Q: The target is a thioesterase from a Marinimicrobia bacterium, possibly a single domain of it.

Target sequence: MIQFCFMIHPGFNFKISSILNHKDLRKEDFEFISSIDTRWRDMDAIQHVNNATILSYYETVRVEFLGRLGFSLVKRQSNGVILASMQIDYFSQISHPSKIHVGCRITRIGTKSFDLCSALFSELSEYPISAGKFVLVTFDYINQKTIPISKSIKDSYLPFID

Starting nanobody, numbered sequentially: QVQLVESGGGLVQAGGSLRLSCAASGYTSGIVVMGWYRQAPGKERELVAGILRRLGNTYYADSVKGRFTISRDNAKNTVYLQMNSLKPEDTAVYYCAARVVNRLGFSYWGQGTQVTVSS

Modelled complex:
Amino acid sequence: MIQFCFMIHPGFNFKISSILNHKDLRKEDFEFISSIDTRWRDMDAIQHVNNATILSYYETVRVEFLGRLGFSLVKRQSNGVILASMQIDYFSQISHPSKIHVGCRITRIGTKSFDLCSALFSELSEYPISAGKFVLVTFDYINQKTIPISKSIKDSYLPFID
Amino acid sequence: QVQLVESGGGLVQAGGSLRLSCAASGYTSGIVVMGWYRQAPGKERELVAGILRRLGNTYYADSVKGRFTISRDNAKNTVYLQMNSLKPEDTAVYYCAARVVNRLGFSYWGQGTQVTVSS
């Protein structure tokens, strides 16, 4: 369970972001969704996909999402992003073989940072396997400084800034 | 792939009410969010209200909070904007907009409906 989004007051979470309870998320709530096929090597010795591997699924789709928003994936670019923090809940386990759908949605816009809500789904259930909040900072790698949120980020999320 | 048709605009006196409707057709299952923008003569288009298709969470511009209410009827693929306590400064063309999954940076737009508030 993600403590920041769900722990203090149910009504308070409703007022702070458009994501009230990560367990209530569905694939249809995401403006961007992409998929990854698991591999045999993704499982640990007890035959479930390892939690560290799940982080790599989040990252793979997040990089695709950010690329579509015009952020650079190449070092030394002025339009970059740094992952500053993450909070992740694991709701159920999953095993190979599976097709994992990962959704990405911007849930908060700051001056030089934004929050990304992301969730994992299998084809076996409408409920998420895992969900999390990822805090990203817009960063100029050439000049080594934080930069203001780009227009593409603002345009992607205007209806839900509040 | 998505078509949006607005209706319900018109002329109303200050203090009055209007209800706008926006019917969506085509690839409606892919709609994630719908909303209303407005554009007054000589001004830039501004976001007025928005609603998540499934969750129903809403957003309102500060200028309309407490006066306007956005709602949806997912069975009809329609969103509504109830505009109460209208002021002359609410005069604008109102556009329905929708965002669709995996079409980042792109919004579908209706053709707009005129709202005129006379004093």

A: All structures and effects on binding described here are computed, not measured.

Q: What does R99K/R103Y do in the nanobody's CDR3?

A: R99 hydrogen-bonds to the backbone of target D155 and S156, while R103 has no stable partner. The candidate ranks higher and becomes the baseline. K99 keeps the S156 bond, Y103 makes no lasting contact, and the pose shifts, bringing binder Y59 against target F160 and binder F106 against target L158. The repositioning may explain the gain, but neither replacement can be credited alone.

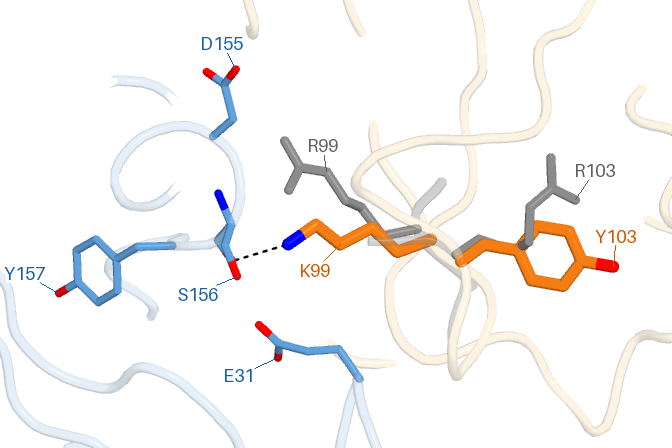
R99K/R103Y near target E31, D155, S156 and Y157, with old side chains gray, new ones orange and target residues blue. These views use one predicted model apiece and draw its polar contacts as dashes; the text counts only contacts that most of the models share.

Q: What about L52G/L55F in CDR2?

A: L52 rests on target F160, and L55 on target I19 and D29. Predicted affinity falls sharply, and no reliable pose emerges. Glycine may loosen the loop, or phenylalanine may be too bulky.

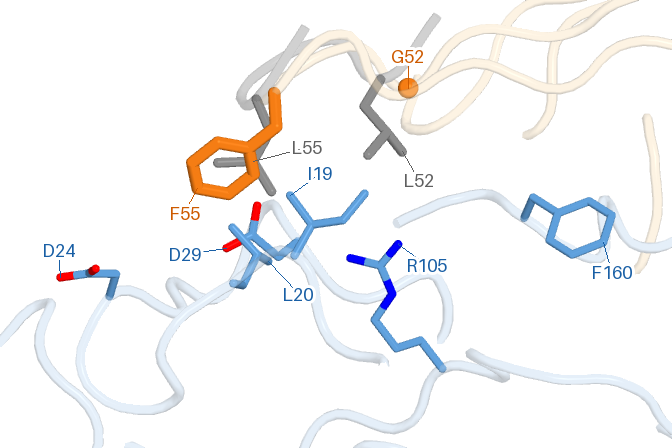
L52G/L55F with target I19, D29, R105 and F160.

Q: How does N102V/L104E in CDR3 fare?

A: N102 pairs backbone to backbone with target E31, lies against F32 and I33, and hydrogen-bonds to I33 and R68. L104 touches target L69. The candidate is far inferior by the score. In a shifted pose, V102 retains only the E31 pairing and E104 just grazes target R68. Valine lacks asparagine's hydrogen-bonding amide, and glutamate probably suits a greasy patch poorly.

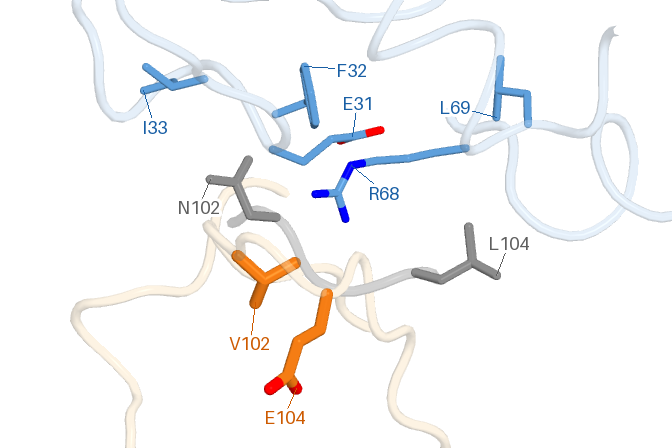
N102V/L104E with target E31, F32, I33, R68 and L69.

Q: And G50D/K99A?

A: G50 in CDR2 brushes target F160, and K99 bonds to the backbone of target S156. This candidate ranks far lower, with no dependable pose. Aspartate may force a charge into a tight space, while alanine cannot make lysine's side-chain bond.

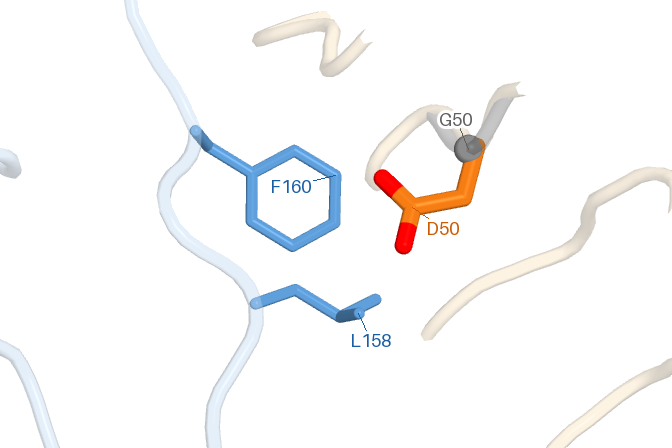
G50D, overlaid on the earlier pose, with target L158 and F160.

Q: What happens with N57G/Y59F in CDR2?

A: Both original residues lean on target F160, and Y59 also on P159. The candidate underperforms in silico. The pose moves, G57 has no steady partner, F59 only skims target L158, and binder T58 loses its backbone pairing with target I161. The loop's hold on this stretch seems to loosen.

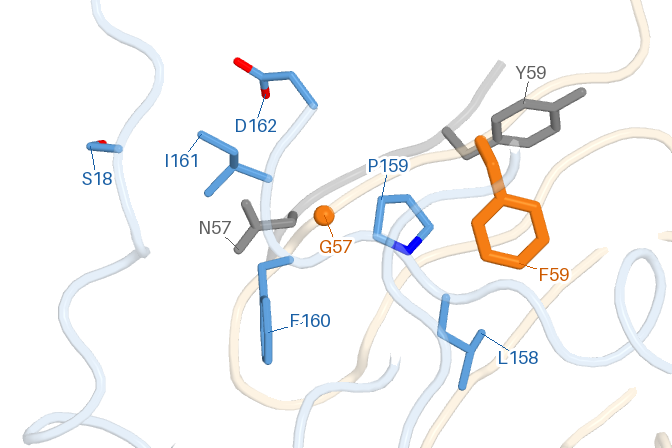
N57G/Y59F with target L158, P159, F160 and I161.

Q: What comes of V33A/L52A?

A: V33 in CDR1 and L52 in CDR2 both sit against target F160. Predicted affinity rises sharply, so this is the new baseline, still carrying R99K/R103Y. A33 now meets target L158, and A52 lightly touches R105 and L158. Binder K99 gains a bond to the backbone of target D155, and binder L104 reaches target E31, although a few other contacts go. Smaller side chains may let the surfaces settle together, but their separate contributions are unknown.

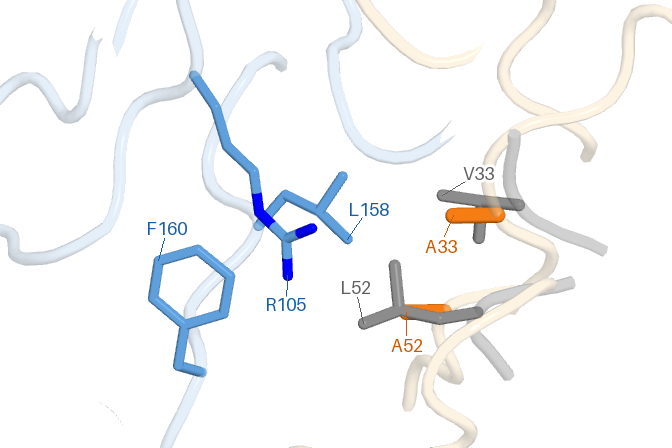
V33A/L52A with target R105, L158 and F160.

Q: How does T58M/L104V compare with that baseline?

A: T58 in CDR2 grazes target D162, while L104 nestles among target E31, F32, F65, R68 and L69. The candidate ranks lower. M58 only brushes target P159, and V104 keeps the patch except for E31. Valine's shorter reach may matter, though methionine could share the blame.

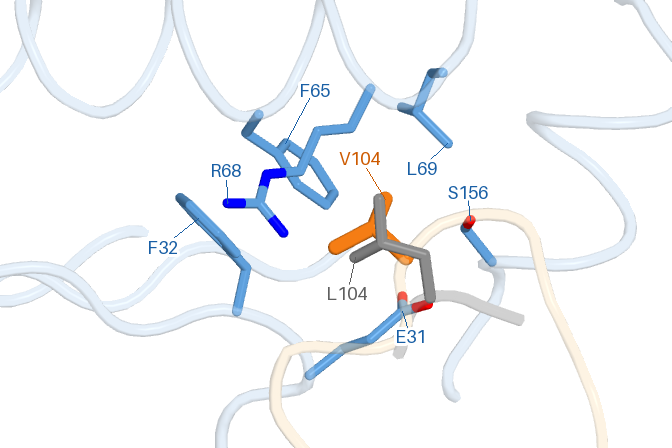
L104V with target E31, F32, F65, R68 and L69.

Q: What about L55M/Y59F?

A: L55 contacts target D29 and F160. Y59 now lies along target Y157, L158, P159 and D162, hydrogen-bonding to the Y157 backbone. Predicted affinity decreases. M55 keeps leucine's partners, but F59 holds only L158 and P159, which points to the missing hydroxyl as the likely cost.

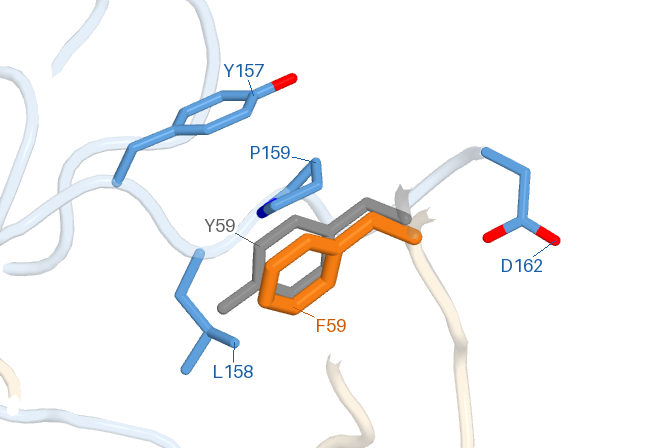
Y59F with target Y157, L158, P159 and D162.

Q: And Y59L/F106I?

A: Y59 has that same bond and broad contact, while F106 in CDR3 skims target D155. The candidate is inferior by the score. L59 touches target Y157 and P159 without the bond, and I106 has no lasting contact. Leucine probably cannot stand in for both ring and hydroxyl.

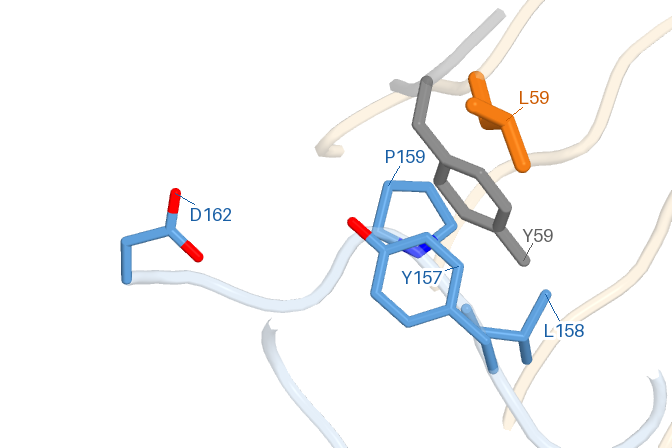
Y59L with target Y157, L158, P159 and D162.

Q: What does L55R/N57S do?

A: L55 lies on target D29 and F160. N57 touches F160 too, and hydrogen-bonds to the backbone of target P159 and F160. The candidate underperforms badly in silico. R55 forms a salt bridge with target D162 but leaves F160, and S57 trades the backbone bonds for one to D162. These new, possibly exposed interactions apparently do not repay what is lost.

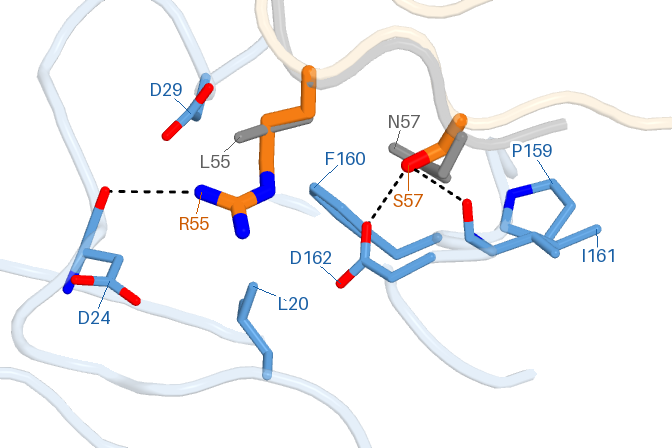
L55R/N57S with target D29, P159, F160 and D162.

Q: How about L55Y/Y59N?

A: L55 covers target D29 and F160, and Y59 bonds to target Y157. Predicted affinity falls steeply. Y55 leaves F160 for target L20 and a bond to the D24 backbone, while N59 hardly reaches target L158 and I161. Giving up nonpolar contact at both positions is a plausible cause.

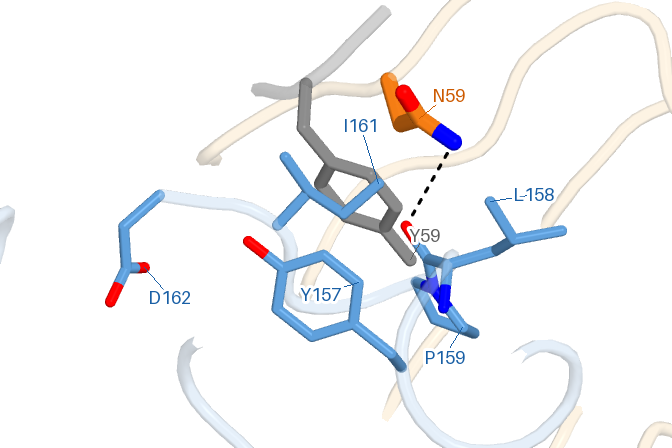
Y59N with target Y157, L158, P159, I161 and D162.

Q: What follows from A52F/N102T?

A: A52 lightly touches target R105 and L158. N102 rests on target F32 and hydrogen-bonds with E31, I33 and R68. The candidate ranks much lower and yields no trustworthy pose. Phenylalanine may crowd the interface, and threonine may be too short to reproduce asparagine's bonding.

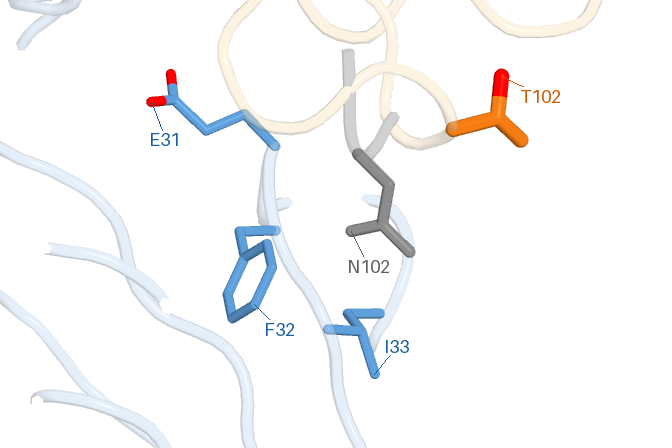
N102T with target E31, F32 and I33.

Q: And Y59A/L104V?

A: Y59 spans target Y157 to P159, and L104 fills the patch around target F32, F65 and L69. Predicted affinity decreases. A59 retains just P159, and V104 merely brushes target R68. Valine keeps far less contact than it does alongside T58M, so its fit seems to depend on the rest of the interface.

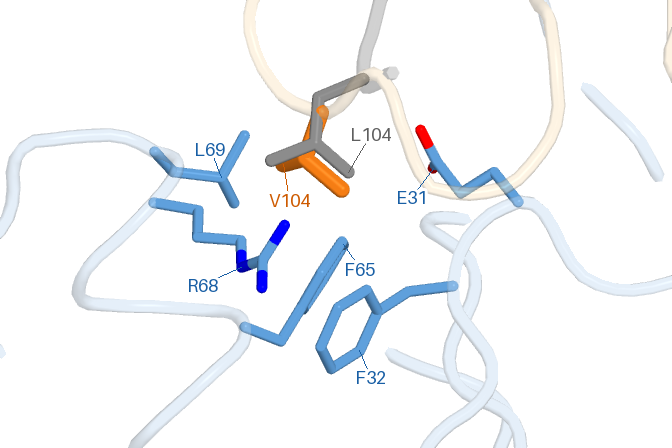
L104V with target E31, F32, F65, R68 and L69.

Q: What about N102L/G105T in CDR3?

A: N102 bonds with target E31, I33 and R68, and G105's backbone also bonds to E31. By the score the candidate is far inferior, and no pose is convincing. Leucine has roughly asparagine's size without its polarity, and threonine may disturb a backbone shape that glycine allows.

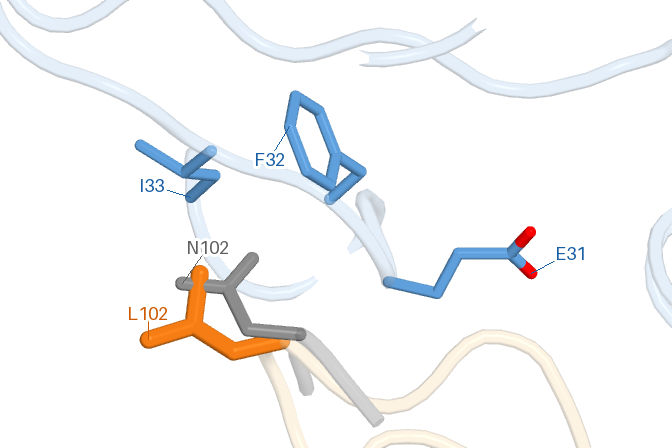
N102L with target E31, F32 and I33.

Q: How does N57L/L104E do?

A: N57 bonds to the backbone of target P159 and F160, and L104 sits in the patch around target F65. The candidate ranks lower. The pose shifts, L57 touches target L20 and F160 without those bonds, and E104 again only grazes target R68. A nearby opposite charge seems a poor substitute for leucine's nonpolar fit.

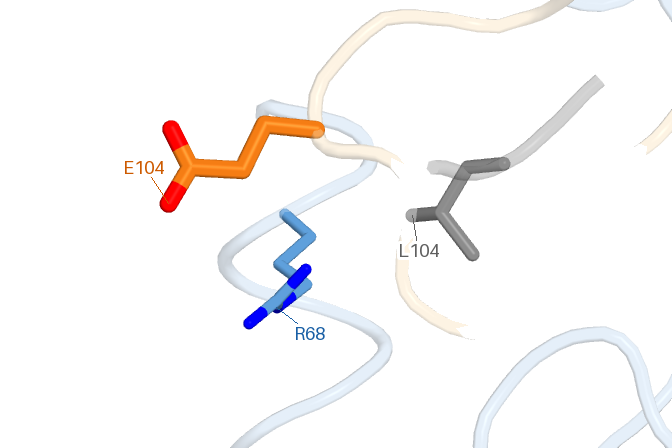
L104E with target R68, the old binder overlaid on the new pose.

Q: And N57I/L104Y?

A: The starting contacts are the same, N57 with target P159 and F160, and L104 with the patch around target F65. Predicted affinity decreases greatly. I57 meets target L20 and F160 but forms no bonds. Y104 keeps only target F32 and R68, and binder G105 loses its bond to target E31. Tyrosine may be too large to seat as leucine does.

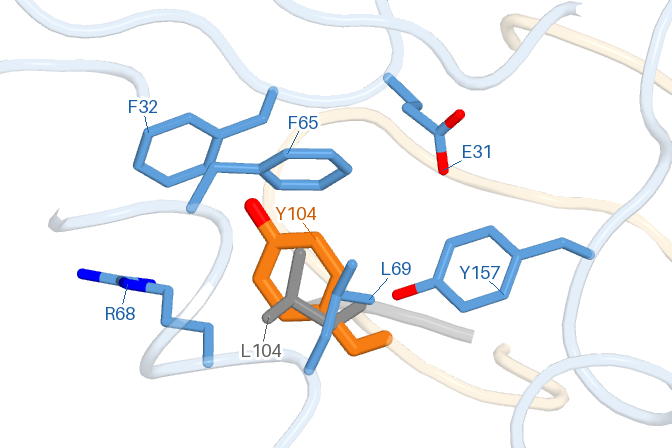
L104Y with target E31, F32, F65, R68 and L69.

Q: What happens with Y59P/G105V?

A: Y59 bonds to the backbone of target Y157, and G105 to target E31. The candidate underperforms in silico. P59 still touches target L158 and P159, while V105 just skims target S156. Both bonds disappear, and new ones made by binder L55 and N57 apparently do not compensate.

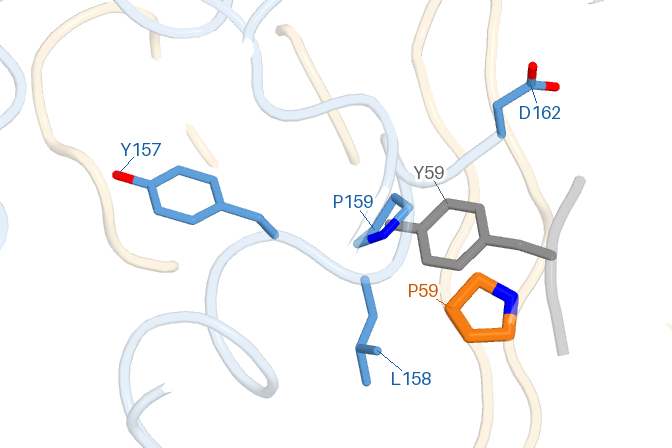
Y59P with target Y157, L158, P159 and D162.

Q: What about L55V/Y59M?

A: L55 rests on target D29 and F160, and Y59 along target Y157 to P159 and D162. Predicted affinity falls. V55 touches only target L20, and M59 keeps Y157 and P159 without a hydrogen bond. Being hydrophobic is probably not enough at these positions.

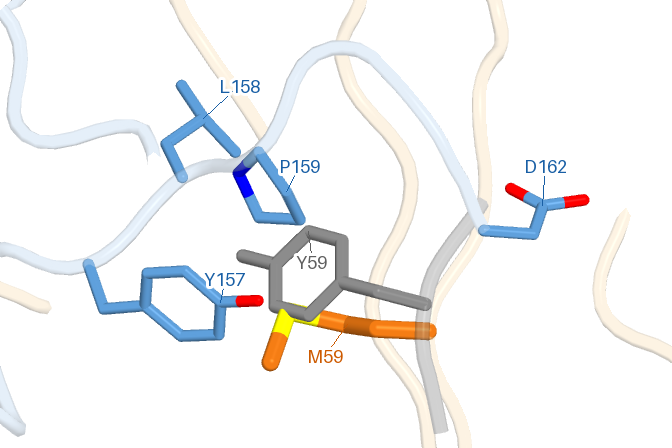
Y59M with target Y157, L158, P159 and D162.

Q: Which design is best overall?

A: The baseline carrying V33A/L52A/R99K/R103Y, which ranks far higher than the start and has a confidently predicted interface.

Its sequence: QVQLVESGGGLVQAGGSLRLSCAASGYTSGIVAMGWYRQAPGKERELVAGIARRLGNTYYADSVKGRFTISRDNAKNTVYLQMNSLKPEDTAVYYCAAKVVNYLGFSYWGQGTQVTVSS

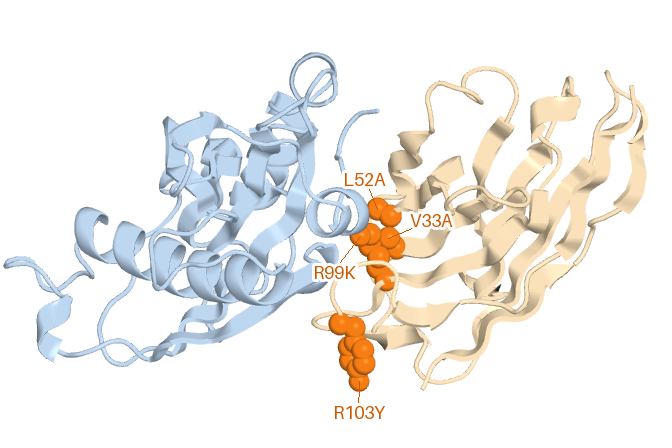
The whole final complex, target pale blue and binder pale orange, with side chains that differ from the start as orange spheres.

Q: What does this target want from a binder?

A: The predictions favor a hold on two regions, although paired replacements leave each position's role an inference. Along target Y157 to D162, they favor tyrosine at binder 59 for its ring and hydroxyl, asparagine at 57 for bonds to the target backbone, and leucine at 55 against F160. Small alanines at 33 and 52 suit this region, and framework Y60 and K65 engage target D162.

Around target E31 to I33, they favor asparagine at binder 102 for hydrogen bonding, leucine at 104 reaching target F65 and L69, and glycine at 105. Binder K99 forms a salt bridge with target E31 and bonds to the D155 backbone, while binder R54, never varied, forms a salt bridge with target D29.

The predictions disfavor charge at binder 50, 55 or 104, aromatic bulk at 52, 55 or 104, and giving up the hydrogen bonds at 57, 59 and 102, even for new contacts nearby.